# Reading Edits to a Minibinder for a DUF3617 Protein

The starting design is a 65-residue minibinder with two helices, and modelling cannot say with confidence how it sits on its target, a DUF3617 domain-containing protein. All structures and binding outcomes here are computed, and none has been checked by experiment.

Target sequence: MHQRFVHQAGFAVMCLSITAVSFAQSSLPDREPGLWEVTLKQGSSMAAMLEGMQETLAQMPEAQRKQMEQMMAQSGASFTQPNVLRQCLTAEAAKGEFKPTVDDAGMQCSEVDWHGSRTEGRYSMNCTNADGEWKIDGRIWDATSKSYKSEMTLHGVVDNQPVSIEMSQAARWVGADCQGIQPLQ

Starting binder: MTKKERQKLMRPFFKGLQKYLNRKVDEMGVGEKEKKEKKKDIKYTLKIAYISIDKALDEYEASQQ

Folding the sequences together gives this model.
């Protein structure tokens, strides 16, 4: 069994979309709309990722670096805490009325196979993208309208090599004001 | 900013980051097989990160119109 190191900052946006689909097809309470802070479980590679981002930004011309920093902030990413993502959740998405299309993220997924209660559950789904077929298994626990913990594993094949991507996260509601962070639709 | 302008910023950034992380893997005291596996993990992780950020920015720009 191979566990692969996965840098989690870039994955948070994709995994939040998958998590949103799972909430919409679950028994869990609706999430409070507003600003959420998602903290990825830190691993040994986080320091190297932070150093690499800072080194790479330092090698860019200043005008381009400022544009990149602004773009990353608009995506909800952080260069100083790459394991923390902030995301603005709309009222529609919080009530499950927003249905994010995973086709736009490059994935088309089956219905979620959900088993759980109002505070926790497990799920699975099968997805396809341009790289092939993916199986997604996950669970969500300690869920309230203002917090939850989750983990998921994406299993697939890339370049004829099996890939397993694991992500664990804790999410908490910060407040109704999204502080200039634009909602993902 | 146009999507082409965005890509002109993102491509060198992610290539530089991949190069940096690959160098850190090369500096590890592990066998060559493990180094190759970690570099594949890095490549795929950065591909997904690139796609995810690109999509988030598409959605951000759509919300501005």
């Amino acid at each position: 069994m191979h566990q692969r190191f996965v840098h989690q900052a870039g994955f948070a946006v994709m995994c939040l979309s998958i998590t949103a689909v799972s909430f919409a097809q679950s028994s869990l309470p609706d999430r409070e709309p507003g600003l959420w802070e998602v903290t990825l479980k830190q691993g040994s590679s986080m320091a190297a990722m932070l150093e690499g981002m800072q080194e790479t930004l330092a090698q860019m011309p200043e005008a381009q670096r400022k544009q990149m920093e602004q773009m990353m902030a608009q995506s909800g990413a952080s260069f100083t805490q790459p394991n923390v993502l902030r995301q603005c959740l709309t009222a529609e998405a919080a009530k499950g009325e927003f249905k994010p299309t995973v086709d736009d993220a490059g994935m088309q997924c089956s219905e979620v196979d959900w088993h759980g209660s109002r505070t926790e559950g497990r799920y699975s789904m099968n997805c396809t993208n341009a790289d092939g077929e993916w199986k997604i298994d996950g669970r969500i626990w300690d869920a309230t309208s203002k917090s939850y913990k989750s983990e998921m594993t994406l299993h697939g094949v890339v370049d004829n090599q099996p890939v397993s991507i694991e992500m664990s996260q804790a999410a908490r509601w910060v407040g109704a004001d999204c502080q200039g962070i634009q909602p993902l639709q | 900013m146009t999507k082409k302008e965005r890509q002109k910023l993102m491509r060198p950034f992610f290539k530089g980051l991949q190069k940096y992380l690959n160098r850190k893997v090369d500096e590890m005291g592990v066998g060559e097989k493990e180094k190759k596996e970690k570099k594949k993990d890095i490549k795929y992780t950065l591909k997904i990160a690139y796609i995810s950020i690109d999509k988030a920015l598409d959605e951000y720009e759509a919300s501005q119109q």

Each step edits the current lead, the best binder so far.

## Step 1: E59M

Problem: Binder E59, on helix 2, has no reliably assigned contacts. Is E59M predicted to be a gain-of-affinity substitution?

Solution: No, predicted affinity is about the same. Trading a charge for a flexible hydrophobic chain leaves the placement uncertain, and the start remains the current lead.

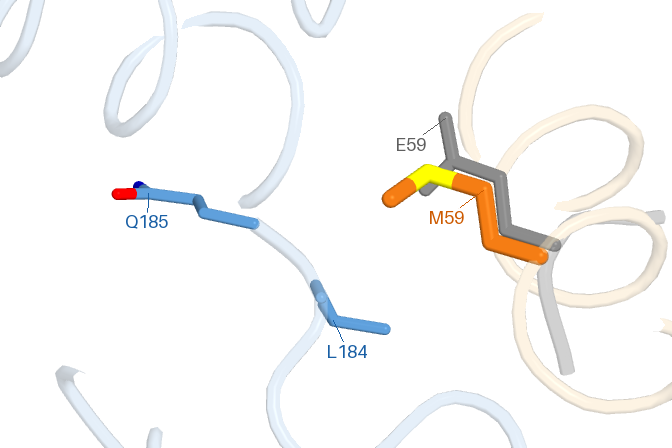
E59M with target L184 and Q185, showing the old side chain in gray, the new in orange and target residues in blue. Only one of the repeated predictions is pictured each time, with dashes for its possible hydrogen bonds; the text counts only contacts that most of the models share.

## Step 2: Y60N

Problem: Binder Y60, on helix 2, also has no clear partners. What is the expected affinity change for the Y60N variant?

Solution: None to speak of. The pose stays unresolved with a small amide replacing the ring, so Y60 is retained.

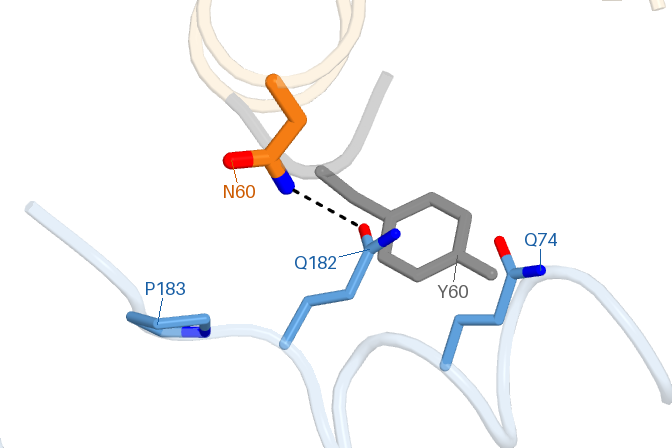
Y60N with target Q74, Q182 and P183.

## Step 3: Q64Y

Problem: Binder Q64 lies at the end of helix 2, its contacts unknown. Will Q64Y let the binder engage the target more strongly?

Solution: No, less strongly in the prediction, and the edit is dropped. Neither version has a trustworthy pose to explain why.

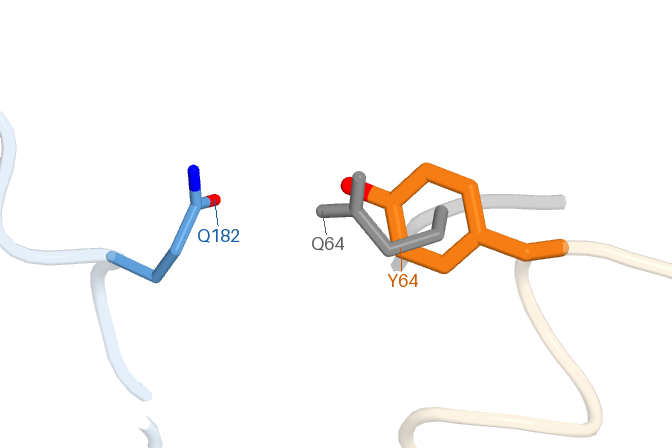
Q64Y with target Q182.

## Step 4: A56Y

Problem: Binder A56, on helix 2, has no established contacts. Does the much bulkier A56Y disrupt association with the target?

Solution: No, predicted association is essentially unaffected. The binder still lacks a definite site, and the current lead stands.

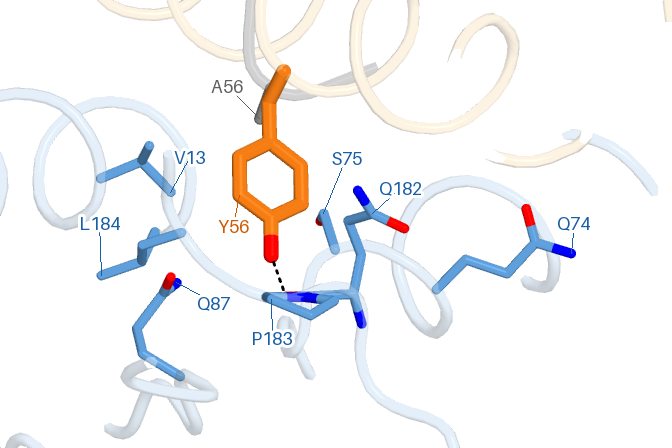
A56Y with target residues including Q74, S75 and Q182.

## Step 5: I48F

Problem: Binder I48 sits midway along helix 2, without defined partners. Is I48F expected to bring a gain in affinity?

Solution: Yes, predicted affinity improves, and this variant becomes the current lead. The binder now has a credible pose, with F48 against target F11, M14, M107, W134, L154 and I165. A broad aromatic ring probably fills this hydrophobic pocket better than branched isoleucine does.

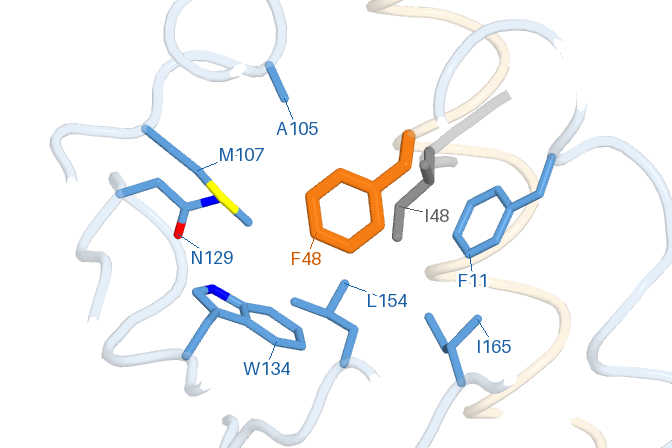
I48F with target residues including F11, M107, W134, L154 and I165.

## Step 6: L57K

Problem: Binder L57, on helix 2, rests against target M71, Q74 and S75. What affinity change is expected for L57K?

Solution: A decrease, so leucine stays. K57 keeps target M71 and hydrogen-bonds to Q182, but loses Q74 and S75. Farther away, binder K40 loses target V158 and V163, while binder Y44 trades target W134 for D159. The new bond apparently cannot repay the lost packing.

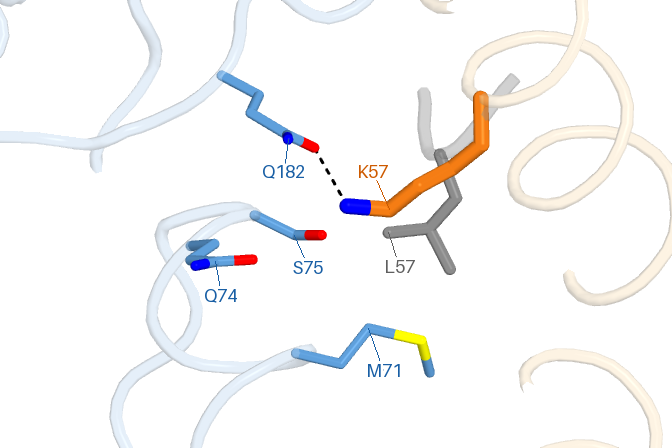
L57K with target M71, Q74, S75 and Q182.

## Step 7: Y44R

Problem: Binder Y44, on helix 2, contacts target D131, W134, V158 and V163. Will Y44R make the binder engage more strongly?

Solution: No, it is predicted to engage far less strongly, and the edit is discarded. The pose becomes uncertain again. Arginine could in principle pair with target D131, but this mostly hydrophobic patch seems to need the ring.

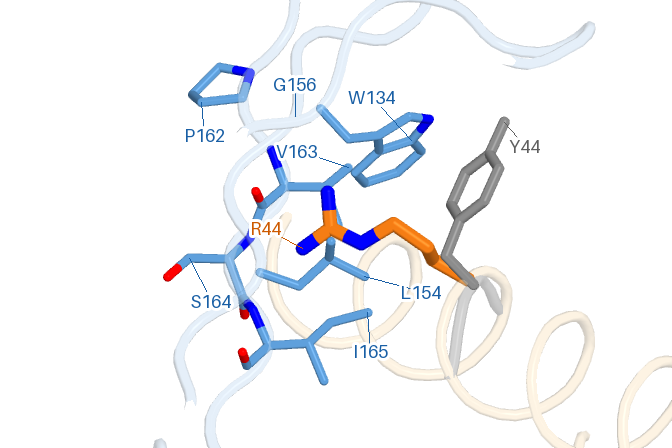
Y44R laid onto the earlier design's pose, with target residues including W134, L154 and V163.

## Step 8: K24M

Problem: Binder K24, on helix 1, makes no consistent target contact. Does K24M disrupt association?

Solution: Yes, predicted association is disrupted, so lysine stays. The variant cannot be placed reliably, a result that direct contacts do not explain.

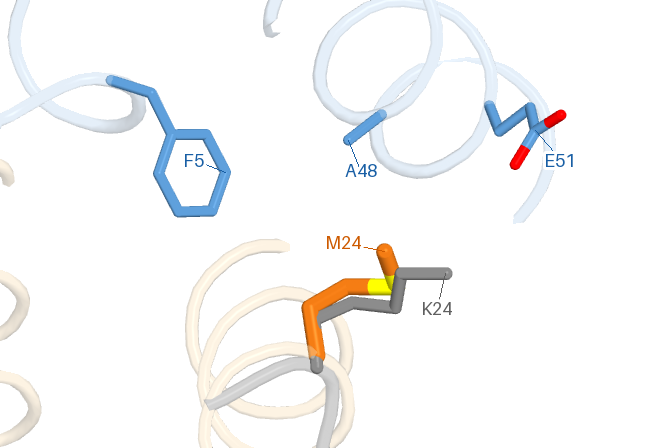
K24M with target F5, A48 and E51.

## Step 9: F13W

Problem: Binder F13, on helix 1, nestles among target M53, T56, L57, M68 and F79. Is F13W a gain-of-affinity substitution in the model?

Solution: No, it reduces predicted affinity and is set aside. W13 loses target F79 but adds M60, M72 and a hydrogen bond to T56. Elsewhere, the binder gains a contact with target F11 and loses contacts with M14 and Q74. The larger ring may fit locally at the expense of helix 2.

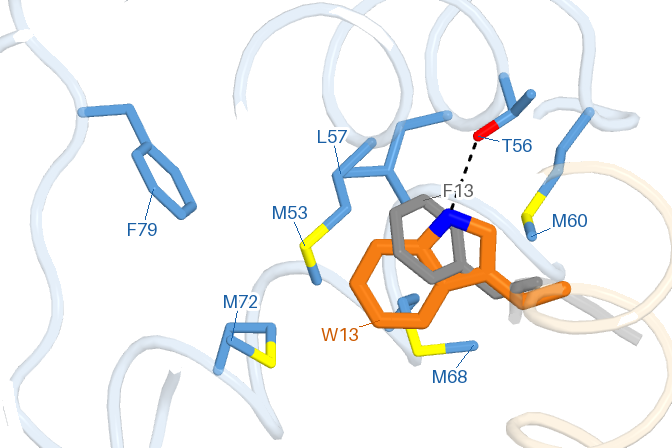
F13W with target M53, T56, L57, M60, M68, M72 and F79.

## Step 10: L17V

Problem: Binder L17, on helix 1, touches target M49, G52 and M53. What is the expected affinity change for L17V?

Solution: A large increase, and L17V joins I48F in the current lead. V17 meets target G52, M53 and T56, with a backbone hydrogen bond to T56. Binder L9, F14 and K40 gain packing against target M71, M53 and V158 respectively, although binder L21 loses target M49. The shorter side chain probably lets the helices settle closer together.

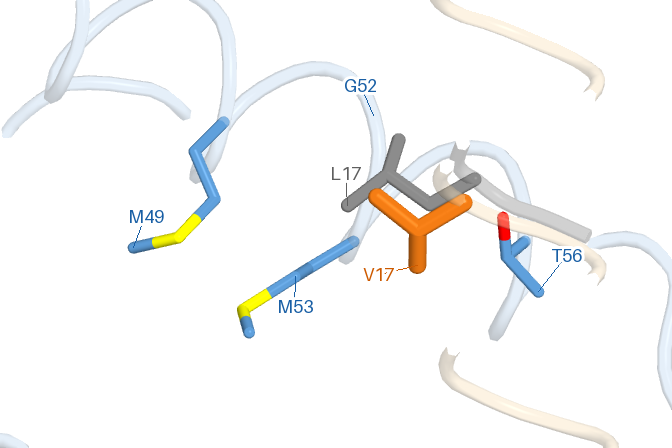
L17V with target M49, G52, M53 and T56.

## Step 11: E37L

Problem: Binder E37, on helix 2, has no lasting partner on the target. Will E37L let the binder engage more strongly?

Solution: No, about as strongly in the prediction, so the current lead is unchanged. L37 reaches target P162, but this contact may be too peripheral to matter.

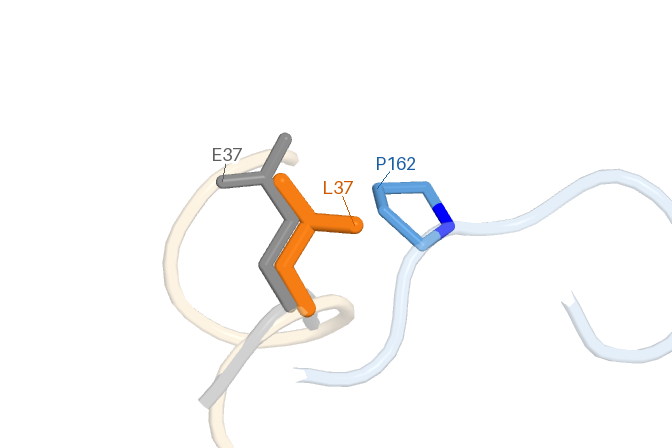
E37L with target P162.

## Step 12: S52M

Problem: Binder S52, on helix 2, only grazes target G10, F11 and A105. Does S52M disrupt association with the target?

Solution: Yes, modelled association is severely disrupted, and serine stays. M52 presses against target F11 and M14, and the binder shifts. Binder K55 gains target A105, but binder K40 loses target V158 and V163. There is probably too little room for methionine.

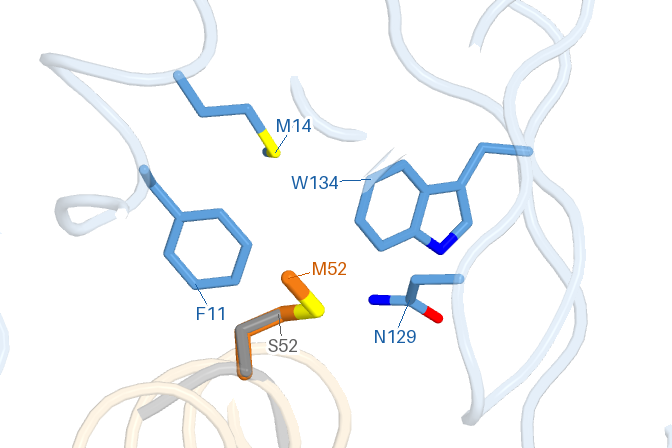
S52M with target F11, M14, N129 and W134, the old binder laid onto the new pose.

## Step 13: Y44R

Problem: With V17 in place, binder Y44 still lies against target D131, W134, V158 and V163. Is Y44R predicted to gain affinity in this setting?

Solution: No, predicted affinity again falls sharply, and tyrosine is kept. R44 merely brushes target Q161, P162 and V163, and binder K40 loses its hold on target V158 and V163. Gains elsewhere, including a salt bridge from binder K47 to target D159, seem unable to replace the aromatic packing.

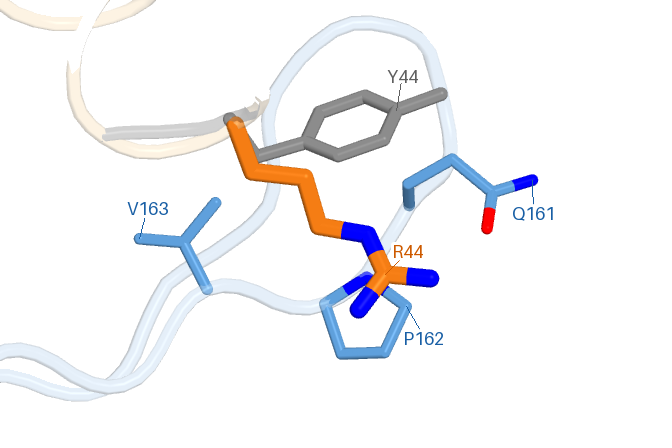
Y44R with target Q161, P162 and V163, the old binder laid onto the new pose.

## Step 14: R6E

Problem: Binder R6, on helix 1, leans on target M71. What affinity change is expected from the charge reversal R6E?

Solution: A large decrease, so arginine remains. E6 scarcely reaches target M71, and the pose moves. Binder M10 gains target M68, but binder F13, F14 and K40 lose packing with target M60, M53 and V158 respectively. Arginine's longer chain may help seat the helix, though charge could also contribute.

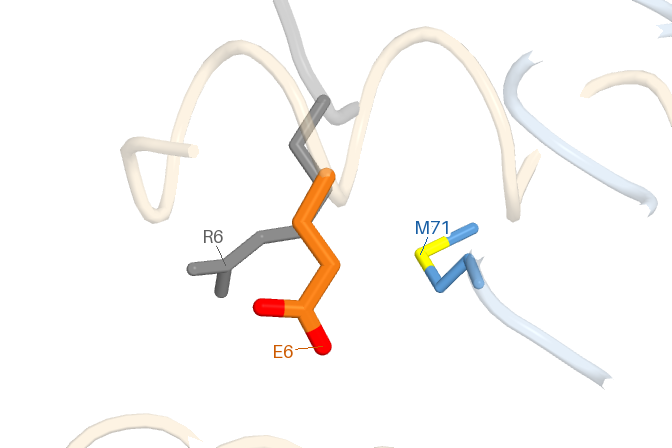
R6E with target M71.

## Step 15: L57P

Problem: Binder L57 still meets target M71, Q74 and S75. Will L57P let the binder engage the target more strongly?

Solution: No, far less strongly by prediction, and the edit is dropped. P57 makes no stable contact, and binder A56, E59 and Y60 lose target S75, H7 and Q74 respectively. Proline lacks the backbone hydrogen that helices use for bonding, so it likely distorts this stretch.

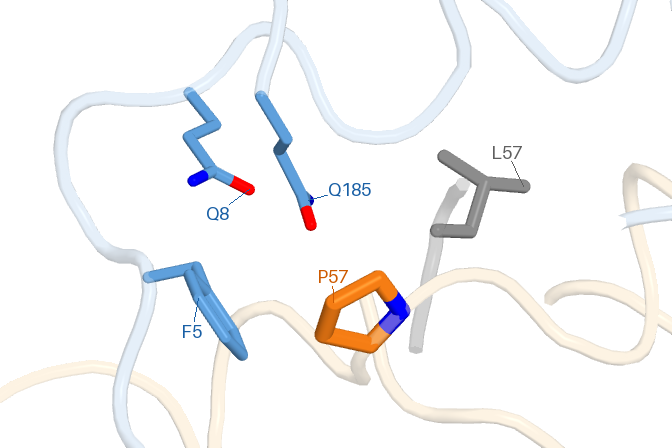
L57P with target F5, Q8 and Q185, the old binder laid onto the new pose.

## Step 16: Y20N

Problem: Binder Y20, on helix 1, hydrogen-bonds to target E51 and covers G52 and E55. Does Y20N disrupt association?

Solution: No, predicted association is about the same, and the current lead keeps Y20. N20 touches target E55 and hydrogen-bonds to T56 and Q59, while binder R23 and K24 form salt bridges with target E55. These polar contacts plausibly offset the missing ring.

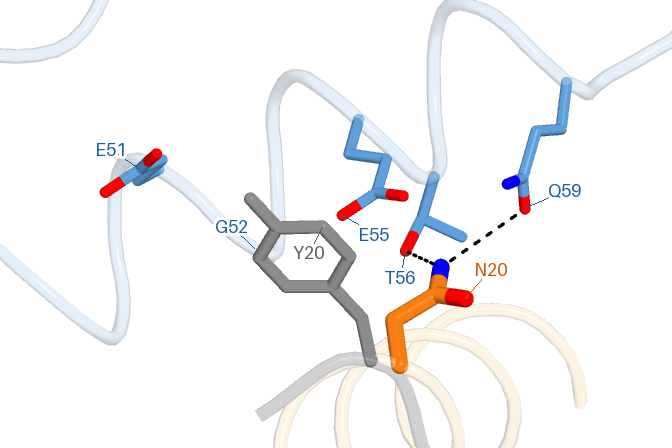
Y20N with target E51, G52, E55, T56 and Q59.

## The I48F+L17V design

The best design overall carries I48F+L17V. It is predicted to bind far better than the start, with a confidently modelled interface.

Final binder: MTKKERQKLMRPFFKGVQKYLNRKVDEMGVGEKEKKEKKKDIKYTLKFAYISIDKALDEYEASQQ

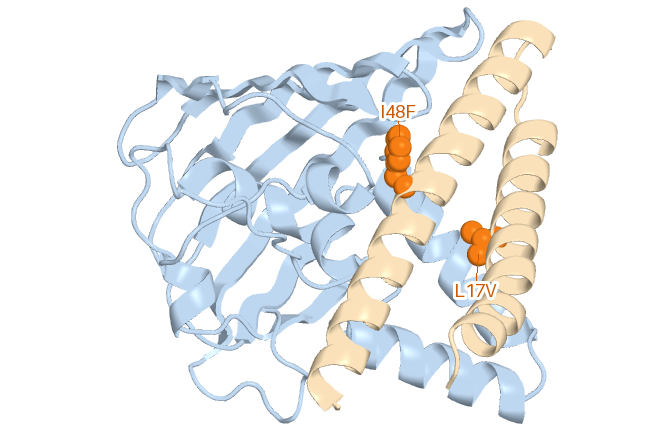
The final complex, with the target pale blue, the binder pale orange and the side chains changed by I48F+L17V as orange spheres.

## What this target wants

On binder helix 2, the predictions favor two aromatic anchors: F48 in the pocket of target M107, W134, L154 and I165, and Y44 against target W134, V158 and V163. Flanking them, binder K40 hydrogen-bonds to the backbone of target V158, and hydrophobic binder L57 meets target M71, Q74 and S75.

On helix 1, they favor a close fit to the target's methionine-rich helices: compact valine at 17, phenylalanine over tryptophan at 13, and arginine over glutamate at 6. Binder position 20 accepts tyrosine or asparagine, and 37 accepts glutamate or leucine.

The predictions argue against positive charge at binder positions 44 and 57, proline at 57, a long side chain at 52 and, for unclear reasons, methionine at 24. They favor side chains sized to their sites, since a contact gained in one place can cost packing across the interface.